Target, a bleomycin resistance protein from Halobacteriales: MEWAPLTPELLVTDYQKSFSFYVETLDFTAEYTREDPLFAYLSVEGAQLMIEERTGSEWWVTSEINHPYGRGVNFQITVDAIDPYANRLKNDGYQLFKGIQEEWYQVDEGESGNRQFLIQDPDGYLLRFMEHIGTR

Starting design, a 64-residue minibinder: VDPEELARMSRPRLRRHLAALQRNLRRTRDKLARETDPEPRRQLRAFERFLRRYIAAYEAALRR

Predicted complex (target, then binder):
């Protein structure tokens, strides 16, 4: 696997719940983990992120953090097809932040299309699953 | 792993979650077969134990 040169690390309040969300519901791969604090490096279709149990001792927390976590940020995750991910979330009882939308935008002399949906993880981090549907 | 939460899950949901855990366990075992450094091996074994506990809980829930 090729390691991403930029990989977000997300503090999570309930590691088991977050692990289940990413690995069990969304079928992410846990590439490696650590204990004390609980931590997982996660991947799906080349997209990579980390989750880490919040203990209160983190040297990299810049200010007080309150739910929802990750305000002002979203993480775009490009996948081959978004429907399997949306279906897994729906089947596990999650509500999407925004449902599947198809958009076309001008690129040079043509248009490029995508489909995407948005979902918040258990702490509120906003994920944007996106697929390219081509040009026209 | 909370047995009461698992008892509330549909059988298809239990099977999907179990399959995801089993895939990660197989991958972890493959890494263990190749890893020779003590600290990475210790972390892989800890994760293997974590996965096996979860898998056992899901399998027990499916036997009901």
């Amino acid at each position: 696997m090729e390691w991403a040169p930029l990989t977000p690390e997300l503090l999570v309040t309930d590691y088991q719940k977050s692990f289940s969300f990413y690995v069990e519901t969304l079928d992410f791969t846990a590439e490696y983990t650590r204990e004390d604090p609980l931590f997982a490096y996660l991947s799906v279709e080349g997209a990579q992120l980390m989750i880490e149990e919040r203990t209160g001792s983190e040297w990299w927390v810049t200010s007080e953090i309150n739910h929802p976590y990750g305000r002002g940020v979203n993480f775009q995750i490009t996948v081959d097809a978004i429907d399997p991910y949306a279906n897994r979330l729906k089947n596990d009882g999650y509500q999407l932040f925004k449902g599947i939308q198809e958009e076309w935008y001008q690129v040079d002399e043509g248009e490029s299309g995508n489909r995407q949906f948005l979902i918040q993880d258990p702490d509120g981090y906003l994920l944007r699953f996106m697929e390219h549907i081509g040009t026209r | 792993v909370d047995p009461e939460e698992l008892a509330r899950m549909s059988r298809p949901r239990l099977r999907r979650h179990l399959a995801a855990l089993q895939r990660n366990l197989r991958r972890t075992r493959d890494k263990l077969a190749r890893e020779t450094d003590p600290e990475p091996r210790r972390q892989l074994r800890a994760f293997e134990r974590f996965l096996r506990r979860y898998i056992a809980a899901y399998e027990a829930a499916l036997r009901r």

The site spans target helices carrying F19, E24 and D92, and a strand running from T29 to R34. The binder's second helix supplies mostly polar contacts, while its third lays aromatic rings around target F19. Nothing here has been tested at the bench: structures and effects on binding alike are computed. Each mutant edits the best binder so far, called the incumbent.

## Mutant 1: both interface helices

Binder A20 and L21 rest on target E24, and binder F47 on target F19, A30 and T33. What does A20V+L21F+F47Y do?

Result: Predicted affinity decreases sharply, and the binder cannot be placed reliably. All three side chains grow, so crowding is a possible cause.

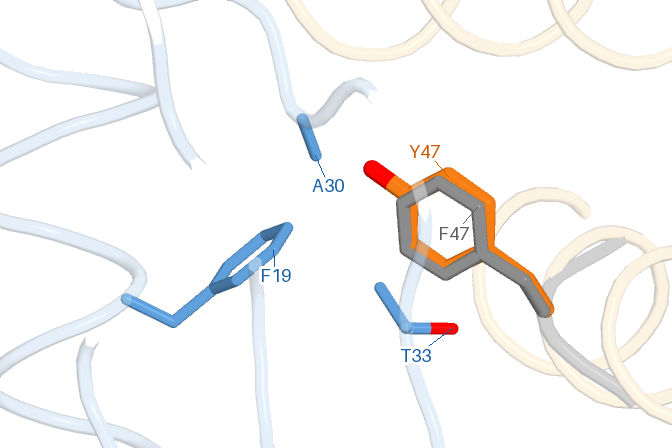
F47Y overlaid on the incumbent's pose, with the old side chain gray, the new one orange and target F19, A30 and T33 blue. In every panel, a dashed line is a polar contact in that particular model; some don't hold up in repeat predictions, and the text doesn't count them.

## Mutant 2: along the strand

Binder R23 forms a salt bridge with target D27 and hydrogen bonds nearby, while binder N24 bonds to target A30's backbone. How does R23N+N24Q+F47Y fare?

Result: It ranks lower. Binder Q24 still reaches the target backbone and Y47 keeps the ring's contacts, but N23 has no steady partner. Losing arginine's reach and charge may be the cost.

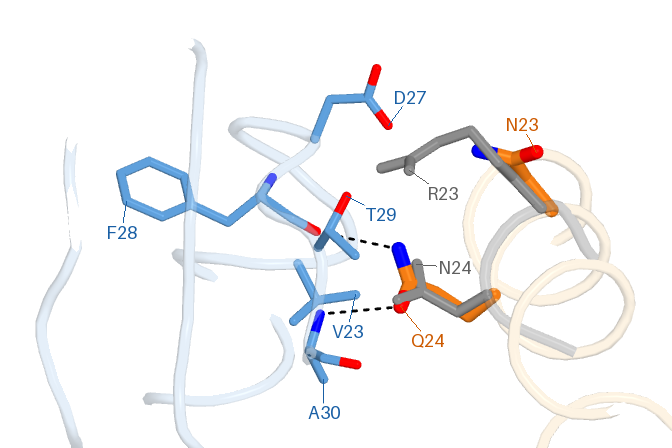
R23N and N24Q with target V23, D27, F28, T29 and A30.

## Mutant 3: a charge and a ring

Binder K31 pairs with target E31, and binder F50 leans on target F19. What follows from K31E+F50I?

Result: The pair is predicted to be severely damaging, leaving no dependable bound arrangement. Setting acid against acid and removing a ring could both contribute.

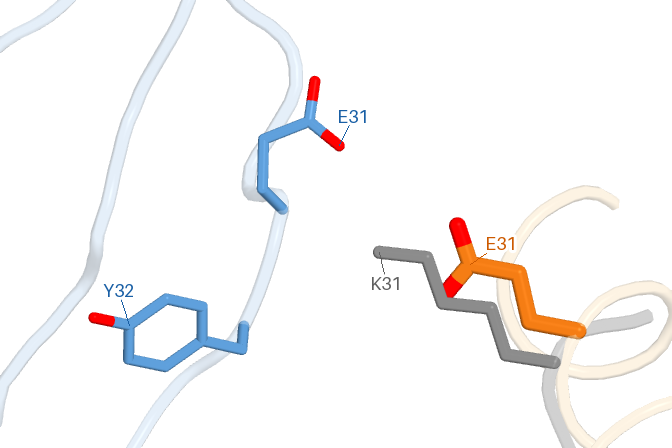
K31E beside target E31 and Y32.

## Mutant 4: leucines for aromatics

Binder A20 touches target E24, binder F47 spans target F19 and the strand, and binder Y54 lies against target Q16. What about A20T+F47L+Y54L?

Result: The edits are predicted to be tolerated, with no clear gain, and the starting design stays. Binder T20 touches target V23, E24 and D27. Binder L47 settles along the strand while L54 takes over target F19, perhaps an even trade overall.

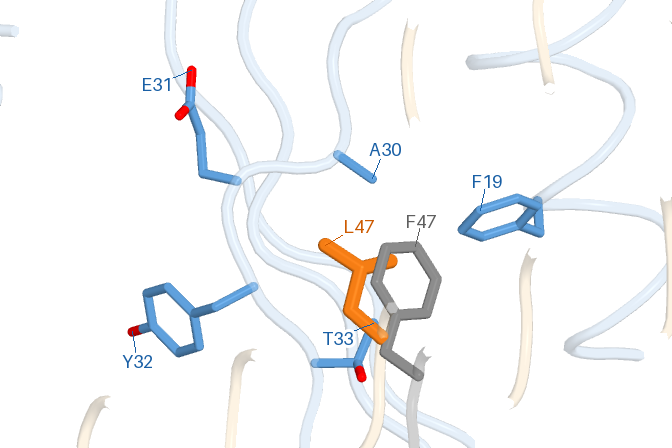
F47L among target F19, A30, Y32 and T33.

## Mutant 5: an amide in, an amide out

Binder L21 sits against target E24, while binder Q43 grazes target T33 and R34. Does L21N+Q43G change things?

Result: The modelled interaction gets weaker. Binder N21 gains a hydrogen bond to target E24, but binder R23 loses two to the target backbone. The contacts do not reveal which edit is responsible.

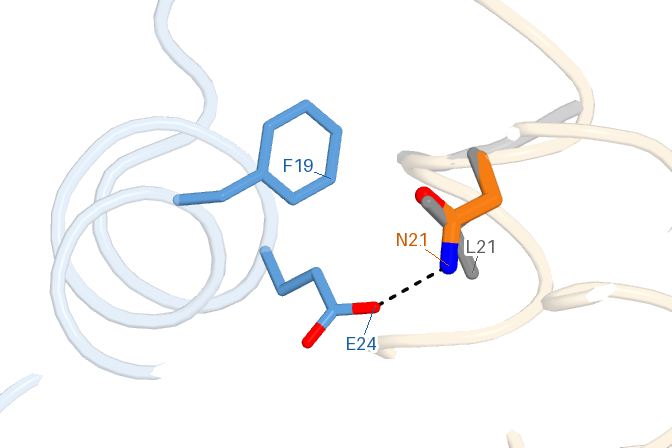
L21N near target F19 and E24.

## Mutant 6: along the third helix

Binder F47 still covers target F19, A30 and T33, and binder Y54 target Q16. Binder E59 has no steady target partner. How does F47L+Y54L+E59Q compare?

Result: It ranks higher and becomes the incumbent. Binder L47 fits against target A30, Y32 and T33, and binder L54 against target F19, a plausible hydrophobic match. Mutant 4 shares these leucines, so the difference lies in keeping A20 or adding Q59, which stays off the interface but removes a negative charge against an acidic target.

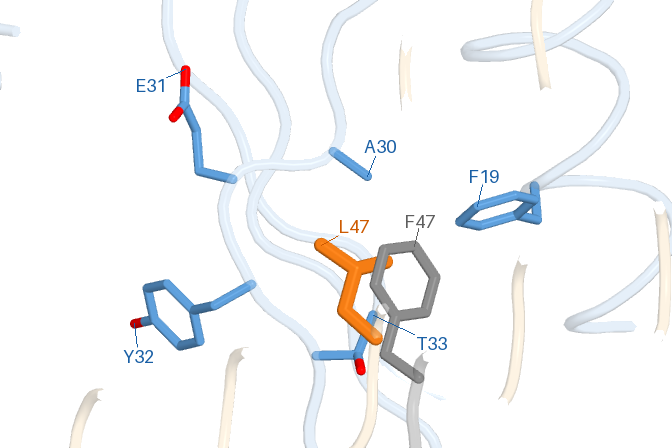
F47L with target F19 and strand residues A30 to T33.

## Mutant 7: larger side chains

Binder A20 and L21 meet target E24, and binder F50 meets target F19. What comes of A20F+L21R+F50W?

Result: It is predicted to diminish binding greatly, with no trustworthy placement. The extra bulk may not fit between the closely spaced helices.

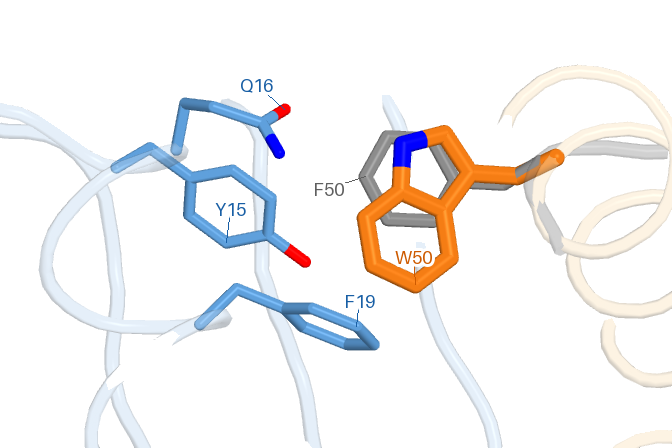
F50W overlaid on the incumbent's pose, with target Y15, Q16 and F19.

## Mutant 8: smaller side chains

Binder R13 makes a salt bridge with target D92, and binder Q43 now rests on target Y32. What is the effect of R13A+Q43G?

Result: Predicted affinity increases, and both edits are kept. Binder A13 only brushes target D92, but binder G43 forms a backbone-to-backbone hydrogen bond with target T33. Binder R49 also reaches target E35, and binder F50 target Y15. Glycine may let the helix approach more closely, though mutant 5 shows that it is not sufficient in every setting.

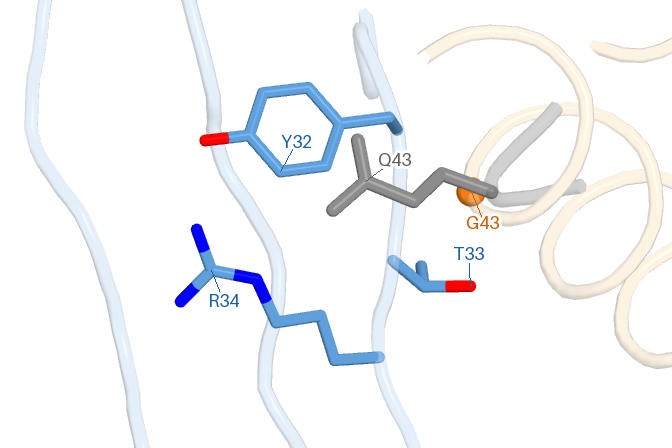
Q43G beside target Y32, T33 and R34.

## Mutant 9: relocating an arginine

Binder R23 pairs with target D27, while binder L44 and A46 only skim the strand region. Where does R23S+L44R+A46N land?

Result: It ranks lower. Binder R44 gains a salt bridge with target E31, and binder N46 bonds to target T33. However, the bridges to target D27 and E35 disappear, and those losses may outweigh the additions.

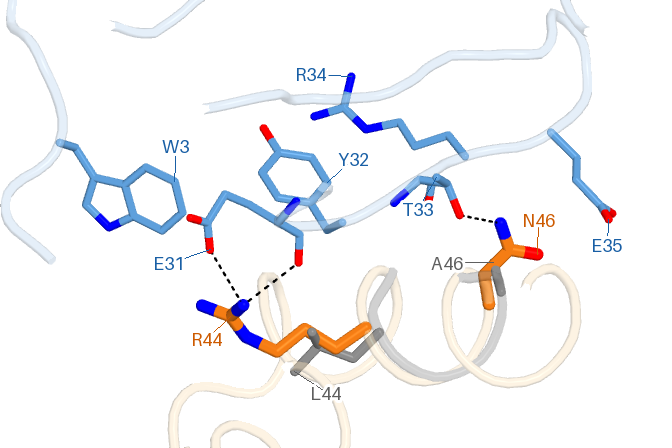
L44R and A46N with target W3 and E31 to E35.

## Mutant 10: two tyrosines

Binder H17 hydrogen-bonds to both target E24 and D92, and binder L47 lies along the strand. What happens with H17Y+L47Y?

Result: The modelled interaction gets much weaker, and the binder's position becomes uncertain. Tyrosine may be too long to reproduce histidine's link between the two acids, although neither edit is tested alone.

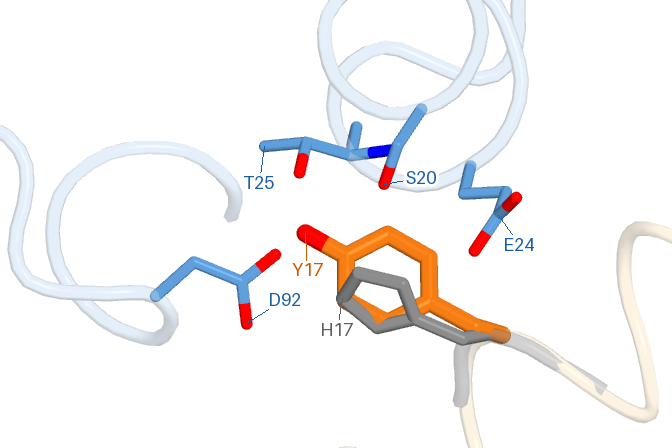
H17Y overlaid on the incumbent's pose, with target S20, E24, T25 and D92.

## Mutant 11: around target F19

Binder L21 touches target E24, while binder F50 and L54 share target F19, the ring also reaching target Y15. How does L21Y+F50L+L54K do?

Result: Predicted affinity decreases steeply. Binder Y21 adds contacts with target F19 and V23, but binder L50 no longer reaches target Y15, binder K54 turns to target Q16, and binder L51 leaves target F19. Disruption of this hydrophobic cluster is a likely explanation.

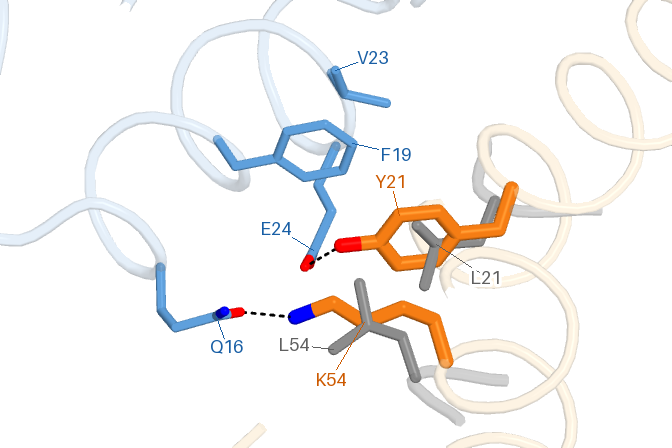
L21Y and L54K with target Q16, F19, V23 and E24.

## Mutant 12: the middle of the third helix

Binder L47 covers the strand, binder R49 pairs with target E35, and binder F50 contacts target Y15 and F19. What does L47Q+R49K+F50W bring?

Result: It is predicted to be highly damaging. Binder Q47 bonds to the strand's backbone, but K49 has no steady partner, W50 keeps only target F19, and binder G43 loses its backbone bond. The new polar contacts apparently cannot replace the earlier close fit.

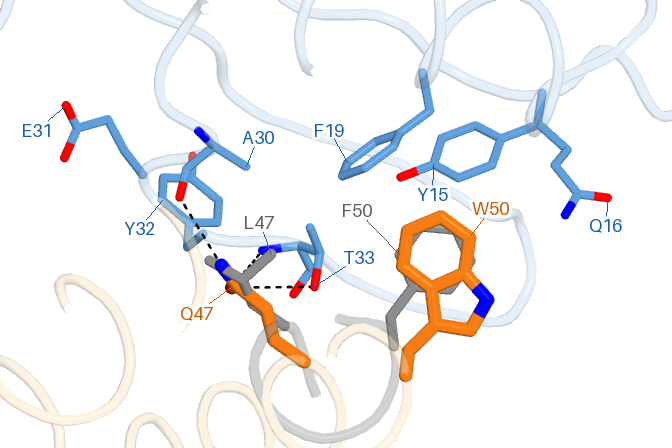
L47Q and F50W with target Y15, F19 and A30 to T33.

## Mutant 13: early in the third helix

Binder P40 and R45 make no lasting target contact, and binder A46 only grazes target T33 and E35. Does P40M+R45E+A46N matter?

Result: It is predicted to boost binding and becomes the incumbent. Binder M40 nestles against target W3 and Y32, while binder N46 bonds to target T33 and touches target E35. Binder E45 stays free, and R49 loses its salt bridge. Flexible methionine suits aromatic surfaces, so a broader interface may explain the gain.

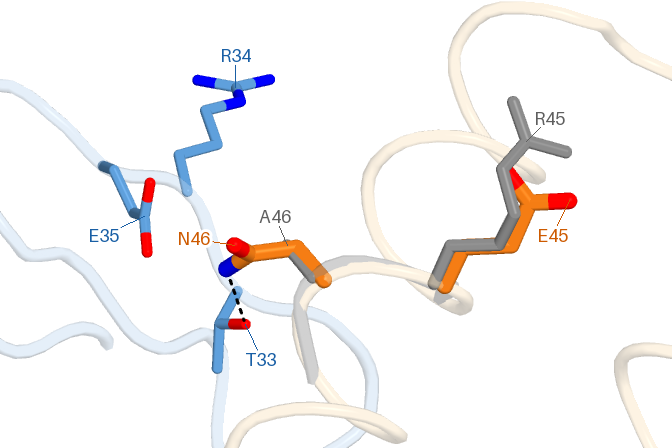
R45E and A46N near target T33, R34 and E35.

## Mutant 14: two arginines and a leucine

Binder R23 pairs with target D27 but sits near the like-charged target R88. Binder R53 skims target E35, and binder L54 rests on target F19. What about R23Q+R53E+L54M?

Result: The modelled interaction gets weaker. Binder Q23 and M54 make only glancing contacts, E53 holds nothing, and F50 slips off target Y15. Any relief from repulsion seems too small to pay for the lost salt bridge and packing.

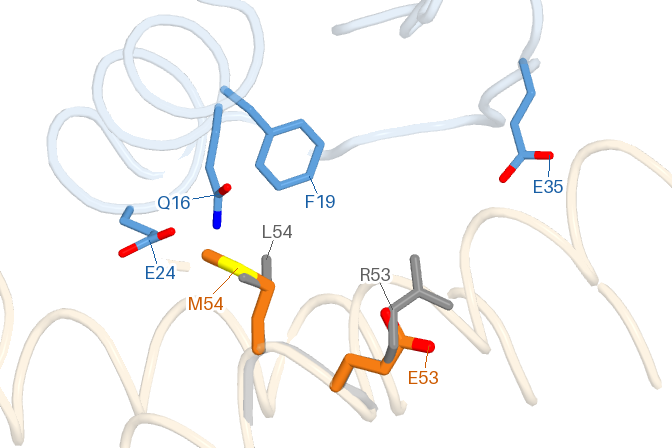
R53E and L54M with target Q16, F19, E24 and E35.

## Mutant 15: the first and second helices

Binder P3 has no steady target partner, and binder L21 still touches target E24. How does P3R+L21N compare?

Result: Predicted affinity is essentially unchanged, so the incumbent stays. Binder R3 remains unengaged, while N21 keeps the contact with target E24 and adds a hydrogen bond. That bond may merely offset the cost of taking polar groups out of water.

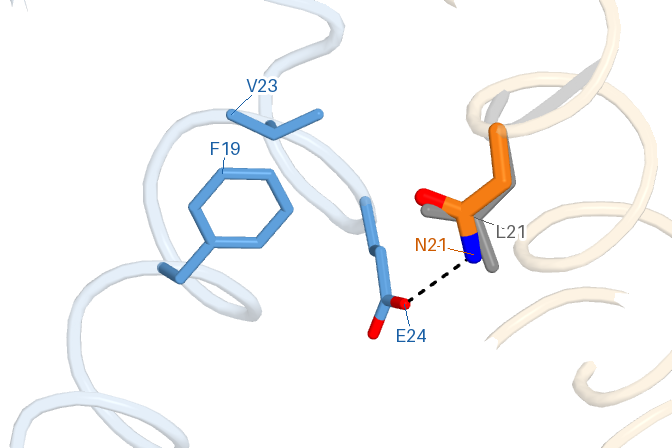
L21N beside target F19, V23 and E24.

## Mutant 16: charge, size and polarity

Binder R16 engages target N91 and D92, binder A20 touches target E24, and binder L47 lines the strand. What follows from R16D+A20L+L47Q?

Result: It ranks far lower, with no convincing bound structure. Aspartate facing target D92 probably repels it, and bulk at binder position 20 or polarity at 47 could add to the harm.

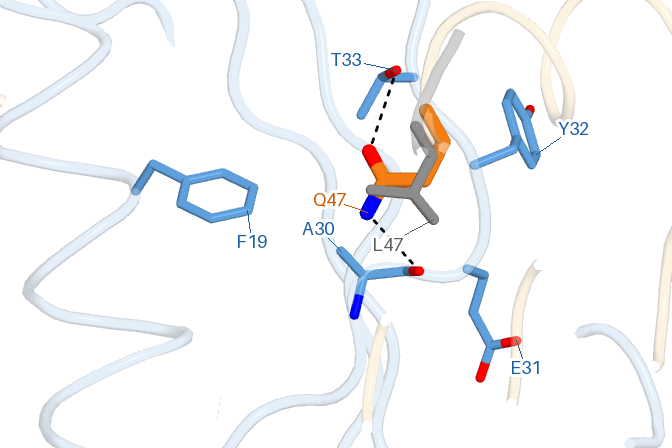
L47Q with target F19 and A30 to T33.

## Mutant 17: contacts with the target backbone

Binder R16 bonds to the backbone of target N91, binder N24 to that of target F28 and A30, and binder G43 to that of target T33. What does R16Q+N24Y+G43T do?

Result: It is predicted to diminish binding drastically, and no reliable docking emerges. Larger side chains at binder positions 24 and 43 may push the helices away from the strand.

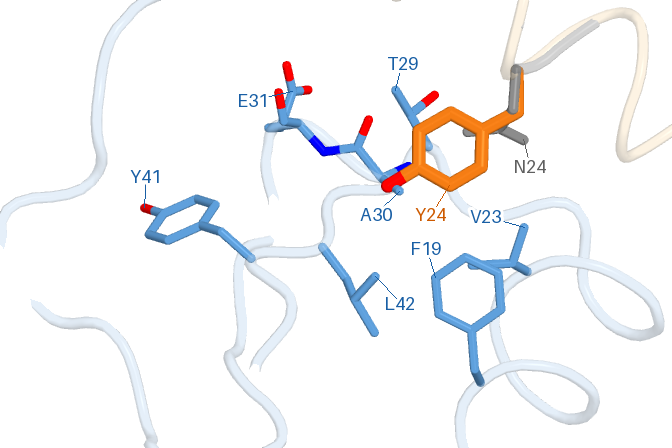
N24Y overlaid on the incumbent's pose, with target F19, V23, T29, A30 and E31.

## Mutant 18: around target E24

Binder L21 and Y58 both touch target E24, the tyrosine also through a hydrogen bond. How does L21Y+Y58K fare?

Result: Predicted affinity decreases. Binder K58 makes a salt bridge with target E24, and binder Y21 bonds to the same acid while touching target F19 and V23. As in mutant 11, binder L51 loses target F19, suggesting that the tyrosine displaces existing packing.

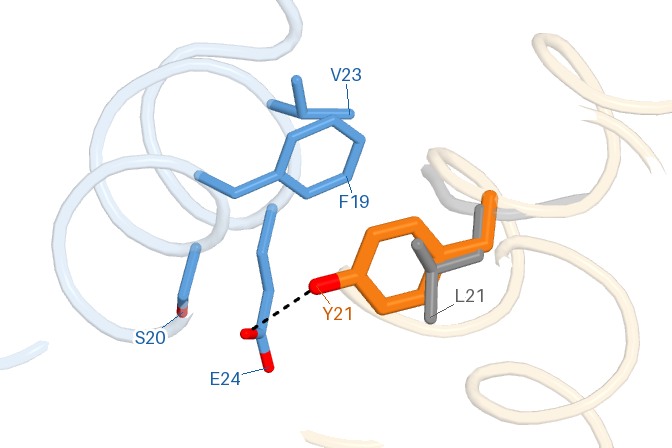
L21Y with target F19, S20, V23 and E24.

## The final design

Mutant 13 is the overall best and ranks far higher than the start. It carries R13A+P40M+Q43G+R45E+A46N+F47L+Y54L+E59Q, accumulated through mutants 6, 8 and 13, and its interface is predicted with confidence.

Final sequence: VDPEELARMSRPALRRHLAALQRNLRRTRDKLARETDPEMRRGLENLERFLRRLIAAYQAALRR

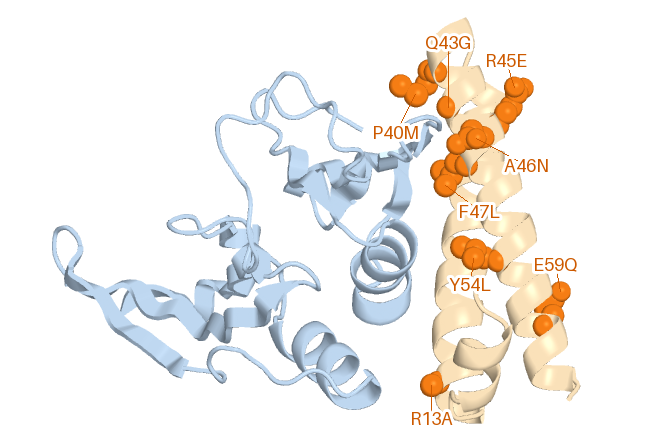
The final complex, with the target pale blue, the binder pale orange and side chains that differ from the start as orange spheres.

## What this target wants

Because every mutant combines edits, preferences at single positions are inferences. On the binder's second helix, the predictions favor positive charges and hydrogen-bond donors: R16 and H17 for target D92 and E24, R23 for target D27, K31 for target E31, and a compact N24 for the target backbone. Binder position 20 appears to need a small residue, with threonine tolerated, while position 21 accepts leucine or, in one background, asparagine.

On the third helix, they favor a close fit to the target strand through binder G43, N46 and L47, extended by M40 onto target W3 and Y32. Hydrophobic binder residues F50, L51 and L54 surround target F19, and binder Y58 holds target E24.

The predictions argue against bulk at binder positions 20 and 21, acids facing target E31 or D92, and replacing binder R23 or F50, since every mutant that changes either ranks lower. New hydrogen bonds and salt bridges seldom appear to compensate for disturbing these contacts.